Interviewer: The target is DNA polymerase III subunit psi from Gammaproteobacteria: MTTRRDWQLQQLGITQWSLRRPGALQGEIAISIPAHIRLVMVAEEPPALTEPLVSDILRALTLTPDQVLQVTPERVAMLPQGSRCNSWRLGTEEPLLLEGAQVTTPGLDELRANPAARAALWQQICTHEHDFFPSRE

The starting nanobody, numbered sequentially along its chain, is: QVQLVETGGGLVQPGGSLRLSCAASGFFFMLAPMGWARQVPGKGLEWVSRINLLGSTEYQDSVKGRFTISRDNAKSTVYLQMNSLKPEDTAVYYCAKEANEGGEPKTLWGQGTQVTVSS

Folding the sequences together gives this model.
Amino acid sequence: MTTRRDWQLQQLGITQWSLRRPGALQGEIAISIPAHIRLVMVAEEPPALTEPLVSDILRALTLTPDQVLQVTPERVAMLPQGSRCNSWRLGTEEPLLLEGAQVTTPGLDELRANPAARAALWQQICTHEHDFFPSRE
Amino acid sequence: QVQLVETGGGLVQPGGSLRLSCAASGFFFMLAPMGWARQVPGKGLEWVSRINLLGSTEYQDSVKGRFTISRDNAKSTVYLQMNSLKPEDTAVYYCAKEANEGGEPKTLWGQGTQVTVSS
């Protein structure tokens, strides 16, 4: 079994050309979602979590940066299928197979410039109140 | 740049009422958790009331039933209606916005408005 880990890594490394095949990465290699993560952010170029607008959104959700897992759209398939975790698709609509609230916004530049995009984010958060604020009782 | 400007303070007799206002700008007000804090003479700064993006409110025990926080997202304004005022409510009242600067929790304050309750 422990040689199984080496064998599994060898399988991924022995045929490096197979690692470029999209099908070989779909769902066969899972990225753990650590227990302290409360939000998965999906973005092509994930921003620094200290970016002022991002920080304000996280604070509104009562989250700290260490509770956020950032992944790119091509790595979404590596997430454990059916896991329960809230998510934010920032500037992407890549399908996401997580349970919980899924919020979608345009990229940060449009979100900063467009009040309608900000109001739409507000509405999504309000719609998913029970998912984002379960400990309010 | 974040700006918080409090108004509505003044001198009032015990049992009276005041309504404080906080005009906010420079941030995504609609999502922001907002609040009020006060600096009582000779004491530290203490939280008075908070309101989140959903309109859910919290109050310090000493002001429950007497103070009401509210917000108007269209005007980017937070209010504190203070009823049944007592001498111990005398303080400088500050509007507050919670933020994370540089990844650390931080509260941003306005200039404050003086409330004096005396007979």

Designer: Every structure and binding outcome here comes from prediction rather than measurement.

Interviewer: Does S56D, in CDR2, improve recognition of the target?

Designer: Yes, predicted recognition improves greatly, and this becomes the working design. The binder's Ser56 only grazes target Arg136, whereas aspartate rests against it and forms a salt bridge. Binder Leu54 also reaches Arg136, and binder Phe28 picks up target Ile57. The charge pair plausibly helps in this setting.

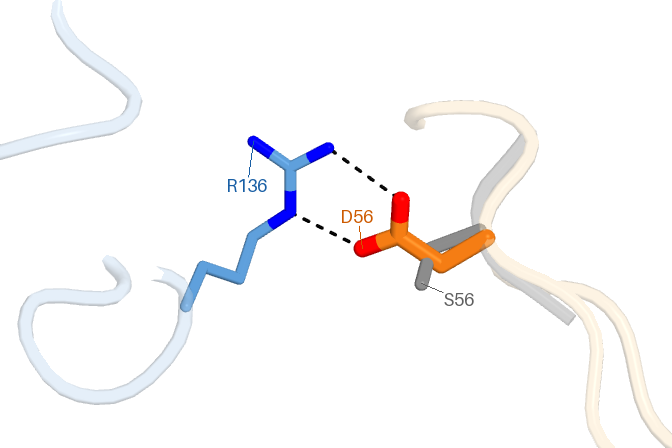
S56D beside target Arg136, with the old side chain gray, the new one orange and the target blue. Each close-up shows one of several predicted models, with close polar atoms joined by dashes; only those that persist from model to model count as bonds in the text.

Interviewer: True or false: P33V/G102H, in CDR1 and CDR3, would boost affinity.

Designer: False; predicted affinity goes down. Binder Pro33 sits against target Ala60 and binder Gly102 brushes target Thr50, but neither replacement holds a steady contact. Binder Leu31 also loses Ala60, although binder Leu53 gains a backbone hydrogen bond to target Trp122. Looser packing around Ala60 may matter, but the two mutations cannot be judged separately.

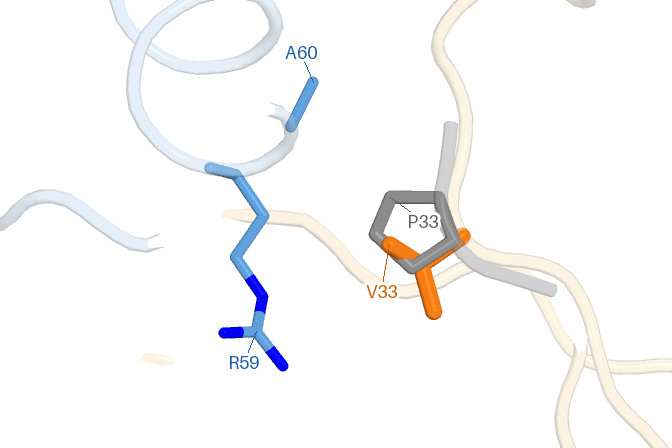
P33V with target Arg59 and Ala60.

Interviewer: After A99Q, in CDR3, does binding go down?

Designer: Yes, predicted binding goes down, so alanine stays. Both it and the longer, polar glutamine only skim target Asp56 and Arg59, which leaves the loss unexplained.

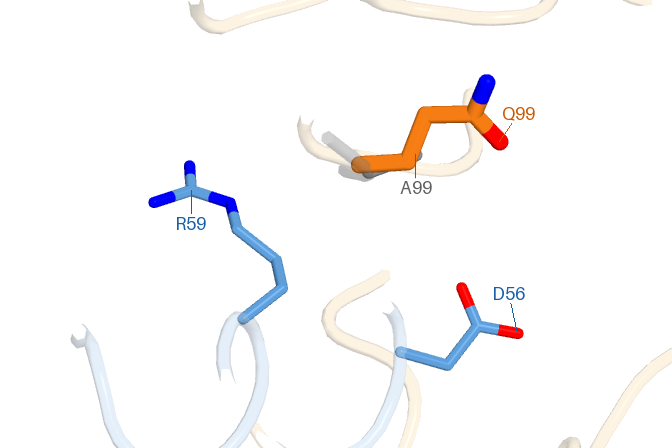
A99Q with target Asp56 and Arg59.

Interviewer: Does F28Y/L54N, in CDR1 and CDR2, confer better recognition?

Designer: No, predicted recognition worsens sharply, and the mutant cannot be placed reliably on the target. In the working design, Phe28 contacts target Leu53, Ile57 and Arg118, while binder Leu54 lies against target Cys126, Glu129, Phe133 and Arg136. Polar asparagine may be a poor substitute for leucine there, though this pair alone cannot assign blame.

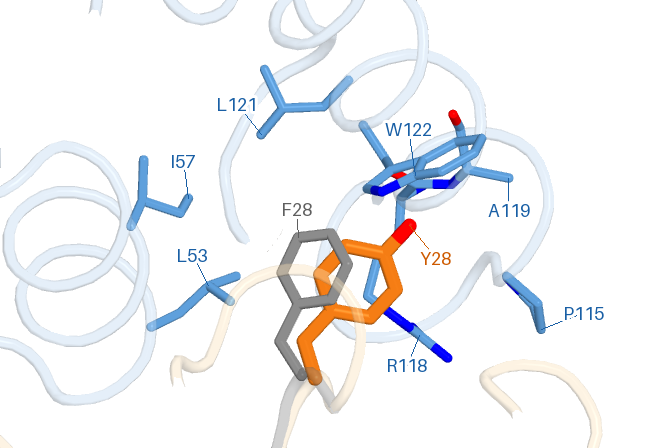
F28Y laid onto the earlier design's pose, with target residues including Leu53, Ile57 and Arg118.

Interviewer: True or false: F28Y/L31F, both in CDR1, would raise affinity.

Designer: True, predicted affinity goes up, and both mutations are carried forward. Binder Tyr28 keeps target Leu53 and Arg118, gives up Ile57 and adds a backbone hydrogen bond to target Asp56. At binder position 31, phenylalanine retains target Ile57, Leu121 and Trp122, trading Ala60 and Ile125 for Leu53 and Arg118. Among other shifts, binder Met30 gains target Arg118 and binder Pro105 gains target Thr64.

An aromatic ring may suit this largely hydrophobic helical surface, but the credit belongs to the pair. Since Tyr28 is acceptable here, L54N looks the likelier cause of the previous loss.

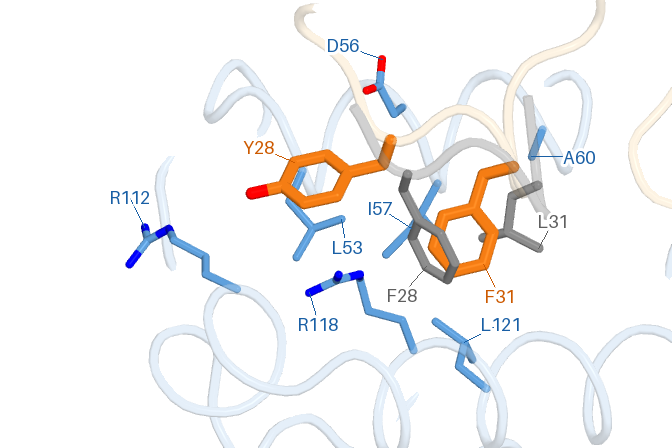
F28Y/L31F with target residues including Leu53, Asp56, Ile57, Arg118 and Leu121.

Interviewer: After A99W, in CDR3, does binding fall?

Designer: Yes, it is predicted to fall steeply. Alanine brushes target Arg59, and tryptophan, for all its size, only brushes that residue and target Asp56. Meanwhile binder Asn100 loses its packing against Arg59 and its hydrogen bond to the backbone of target Leu63, and binder Pro105 leaves target Thr64. The bulky ring probably disturbs the loop around it.

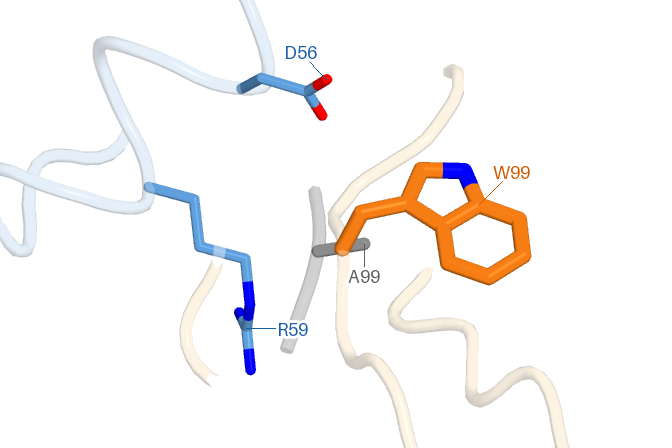
A99W with target Asp56 and Arg59.

Interviewer: Does A99Q/N100Y, in the same loop, improve recognition?

Designer: No, predicted recognition is far worse, and no dependable binding arrangement emerges. The working design's Asn100 lies against target Arg59, bonds through its backbone to target Ser55 and hydrogen-bonds to the backbone of target Leu63. Tyrosine may be too large for that polar niche, although A99Q could contribute.

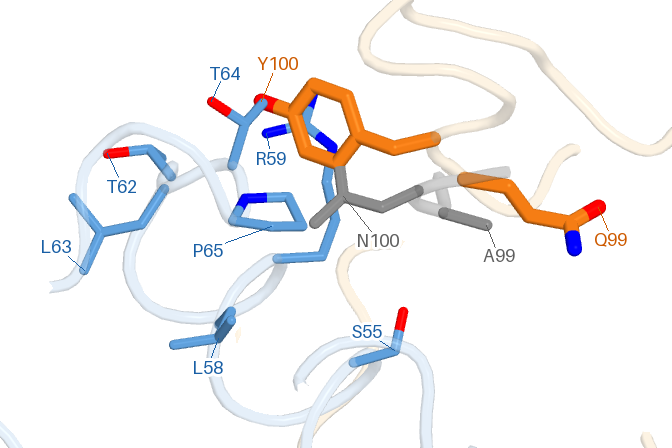
A99Q/N100Y laid onto the earlier design's pose, with target residues including Ser55, Arg59 and Leu63.

Interviewer: True or false: A99Q alone would boost the present working design's affinity.

Designer: False; predicted affinity stays level, and alanine is kept. Either side chain makes only glancing contact with target Arg59. Binder Asn100 gains a hydrogen bond to that arginine while binder Glu98 loses its salt bridge to it, perhaps an even trade. This points toward N100Y as the main problem in the preceding pair.

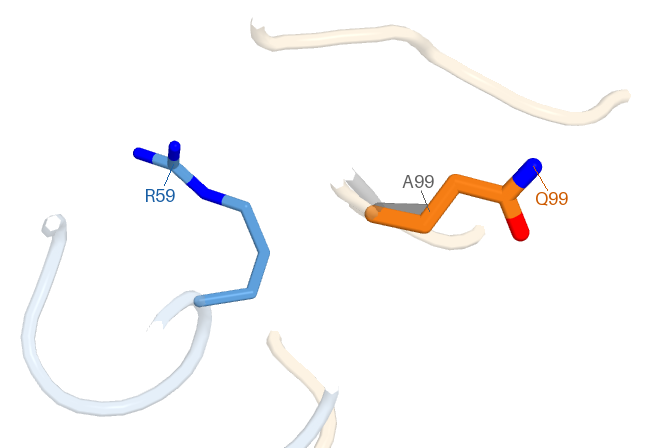
A99Q with target Arg59.

Interviewer: After K106S, in CDR3, does binding go down?

Designer: No, predicted binding goes up instead, and Ser106 joins the working design. The mutation replaces a long, positively charged side chain with a small neutral one. Neither holds a steady contact with the target, so the contacts do not explain the gain.

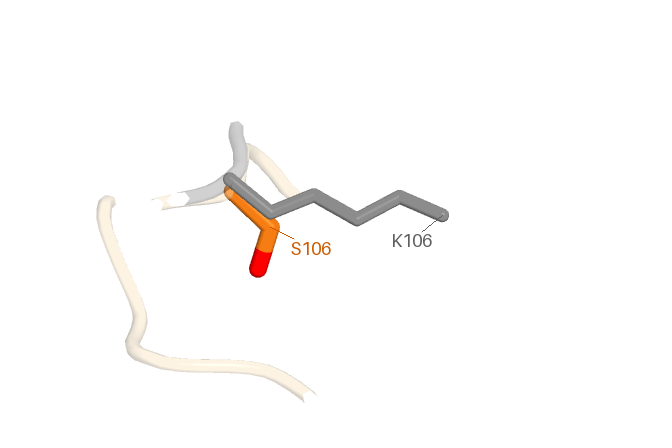
K106S, with no target residue close enough to be drawn.

Interviewer: Does T107D, next door, confer better recognition?

Designer: No, predicted recognition worsens greatly. Neither threonine nor aspartate consistently touches the target, yet binder Pro33 loses target Arg59 and Ala60, and binder Asn100 loses its backbone hydrogen bond to target Ser55. The effect seems indirect: adding a charge or removing threonine's branched side chain may alter how the loops sit.

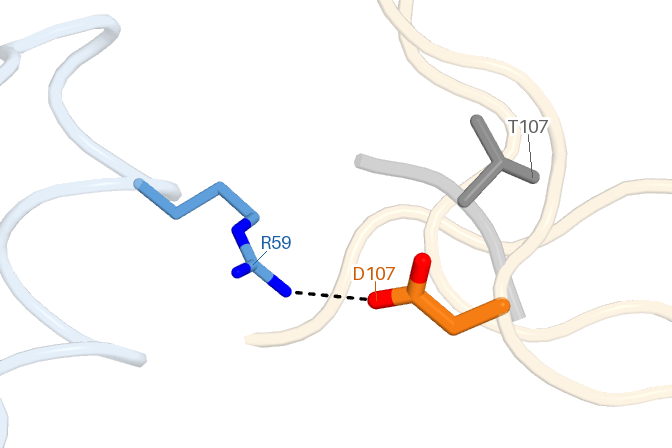
T107D with target Arg59.

Interviewer: True or false: D56Y/G103V, in CDR2 and CDR3, would increase affinity.

Designer: False; predicted affinity drops a long way. Binder Tyr56 still contacts target Arg136 and hydrogen-bonds to target Glu129, but the salt bridge is gone. Binder Val103 settles against target Thr50 and Ser55, where glycine made only light contact. Elsewhere, binder Pro33 loses target Ala60, and binder Ala99 and Asn100 lose backbone hydrogen bonds to target Arg59 and Ser55, respectively, although Asn100 finds other contacts with Ser55. Valine might restrict a loop that needs glycine's flexibility, but either mutation could be responsible.

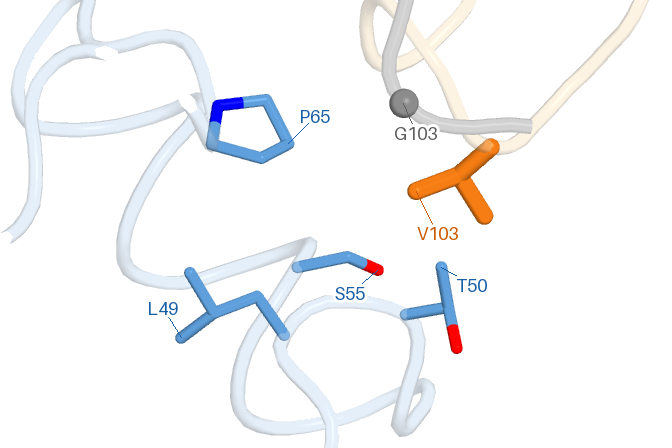
G103V with target Leu49, Thr50, Ser55 and Pro65.

Interviewer: After F31A, in CDR1, does binding weaken?

Designer: Yes, predicted binding weakens drastically, leaving no trustworthy model of the complex. Binder Phe31 spans target Leu53, Ile57, Arg118, Leu121 and Trp122. Alanine's methyl group presumably cannot fill that space, which suggests that a large hydrophobic residue here anchors the interface.

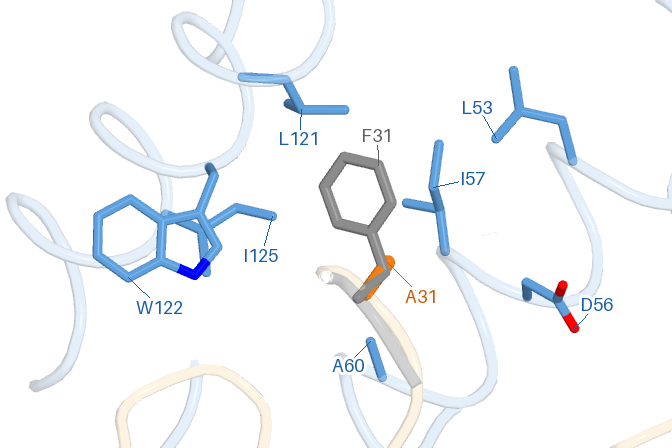
F31A laid onto the earlier design's pose, with target residues including Leu53, Ile57, Leu121 and Trp122.

Interviewer: With Ser106 in the binder, does A99Q improve recognition?

Designer: No; predicted recognition is essentially unaffected, so alanine remains. Binder Ala99 now makes a backbone hydrogen bond to target Arg59, which glutamine merely grazes. Binder Asn100 gains contact with target Thr64, possibly offsetting the lost bond.

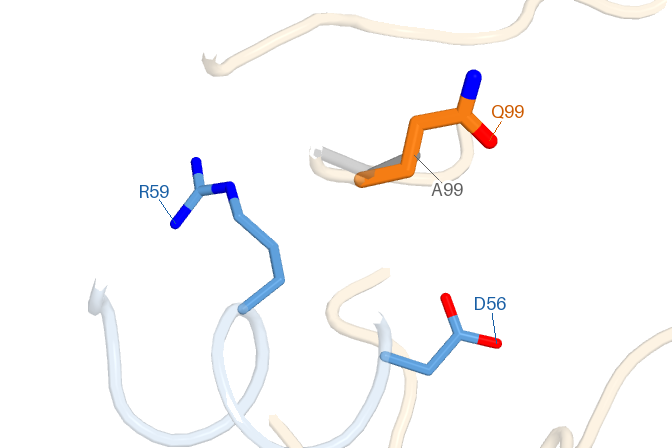
A99Q with target Asp56 and Arg59.

Interviewer: True or false: L53D, in the binder's CDR2, would boost affinity.

Designer: False; predicted affinity falls sharply, and the mutant finds no convincing position on the target. Binder Leu53 nestles among target Ala60, Trp122, Ile125 and Phe133, with a backbone hydrogen bond to Trp122. Burying a charged aspartate among those nonpolar groups would probably strip away its water without offering a compensating partner.

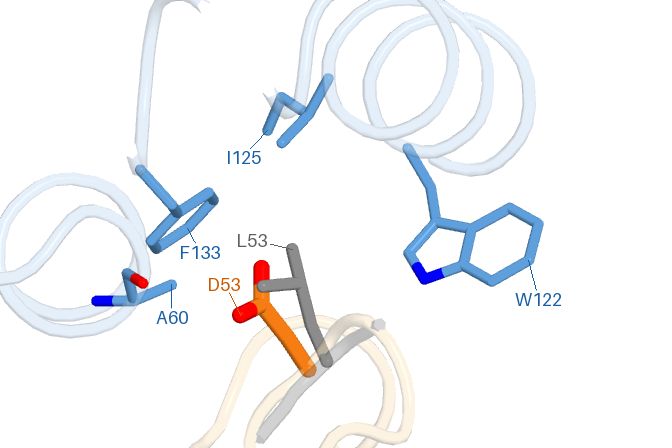
L53D laid onto the earlier design's pose, with target Ala60, Trp122, Ile125 and Phe133.

Interviewer: After D56S, which restores the starting serine in CDR2, does binding go down?

Designer: No, predicted binding goes up instead, and serine is carried forward. The salt bridge to target Arg136 disappears, and binder Ser56 has no lasting target contact. However, binder Leu54 gains target Trp122 and Ile125, while binder Met30 loses target Ala119. Aspartate was favored earlier, so its value apparently depends on the rest of the binder. With the intervening mutations present, better hydrophobic packing by Leu54 may outweigh the charge pair.

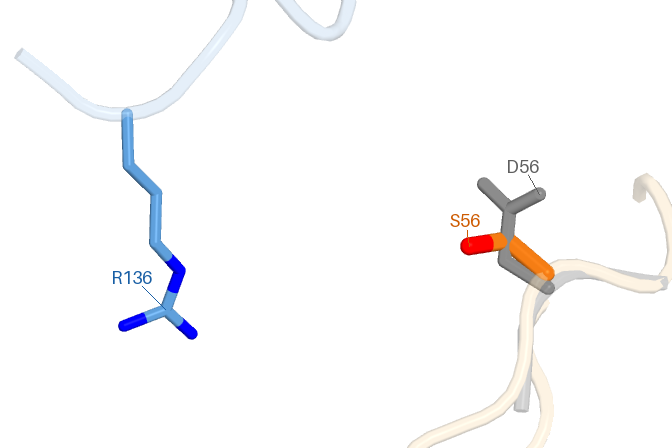
D56S with target Arg136.

Interviewer: Does P33Q, in CDR1, confer improved recognition?

Designer: No, predicted recognition worsens. Binder Pro33 rests against target Arg59 and Ala60, whereas glutamine only skims those two and Thr62. Proline's compact, rigid ring may fit this spot better, which is also consistent with the earlier mutant containing valine here.

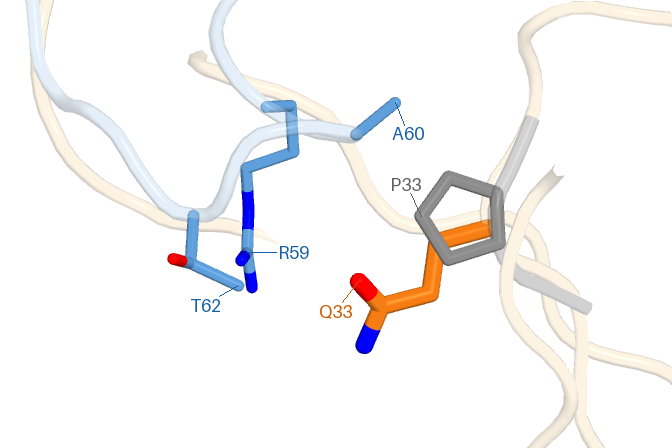
P33Q with target Arg59, Ala60 and Thr62.

Interviewer: Which design ranks highest overall?

Designer: The one carrying F28Y/L31F/K106S, which is predicted to bind far better than the start and has a confidently modelled interface: QVQLVETGGGLVQPGGSLRLSCAASGFYFMFAPMGWARQVPGKGLEWVSRINLLGSTEYQDSVKGRFTISRDNAKSTVYLQMNSLKPEDTAVYYCAKEANEGGEPSTLWGQGTQVTVSS

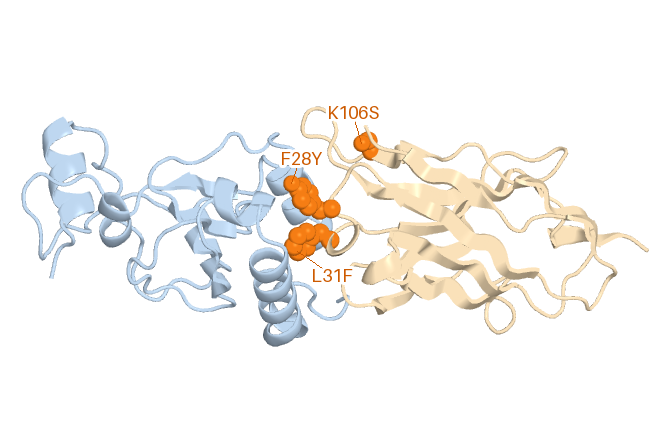
The whole final complex, with the target pale blue, the binder pale orange and the side chains that differ from the start as orange spheres.

Interviewer: What does this target want from a binder?

Designer: The predictions favor hydrophobic coverage of its helices around Trp122. In CDR1, that means the aromatic pair Tyr28 and Phe31 against target Leu53 and Arg118, with Phe31 also reaching target Ile57, Leu121 and Trp122. Binder Met30 adds flexible nonpolar packing, and compact Pro33 covers target Arg59 and Ala60. In CDR2, binder Leu53 and Leu54 share target Trp122, Ile125 and Phe133.

In CDR3 they favor polar partners: Lys97 pairs with target Asp56, Glu98 with target Arg59, and Asn100 with the backbone of target Leu63. Small residues suffice at binder positions 56, 99 and 106, with serine preferred at 56 and 106 in the final setting. Glutamine at 99 is neutral at best.

They argue against shrinking binder residue 31, putting aspartate at 53 or 107, replacing Pro33, or placing tryptophan at 99. Asparagine at 54, tyrosine at 56 or 100, and valine at 103 are also suspect, though that evidence comes only from paired mutations.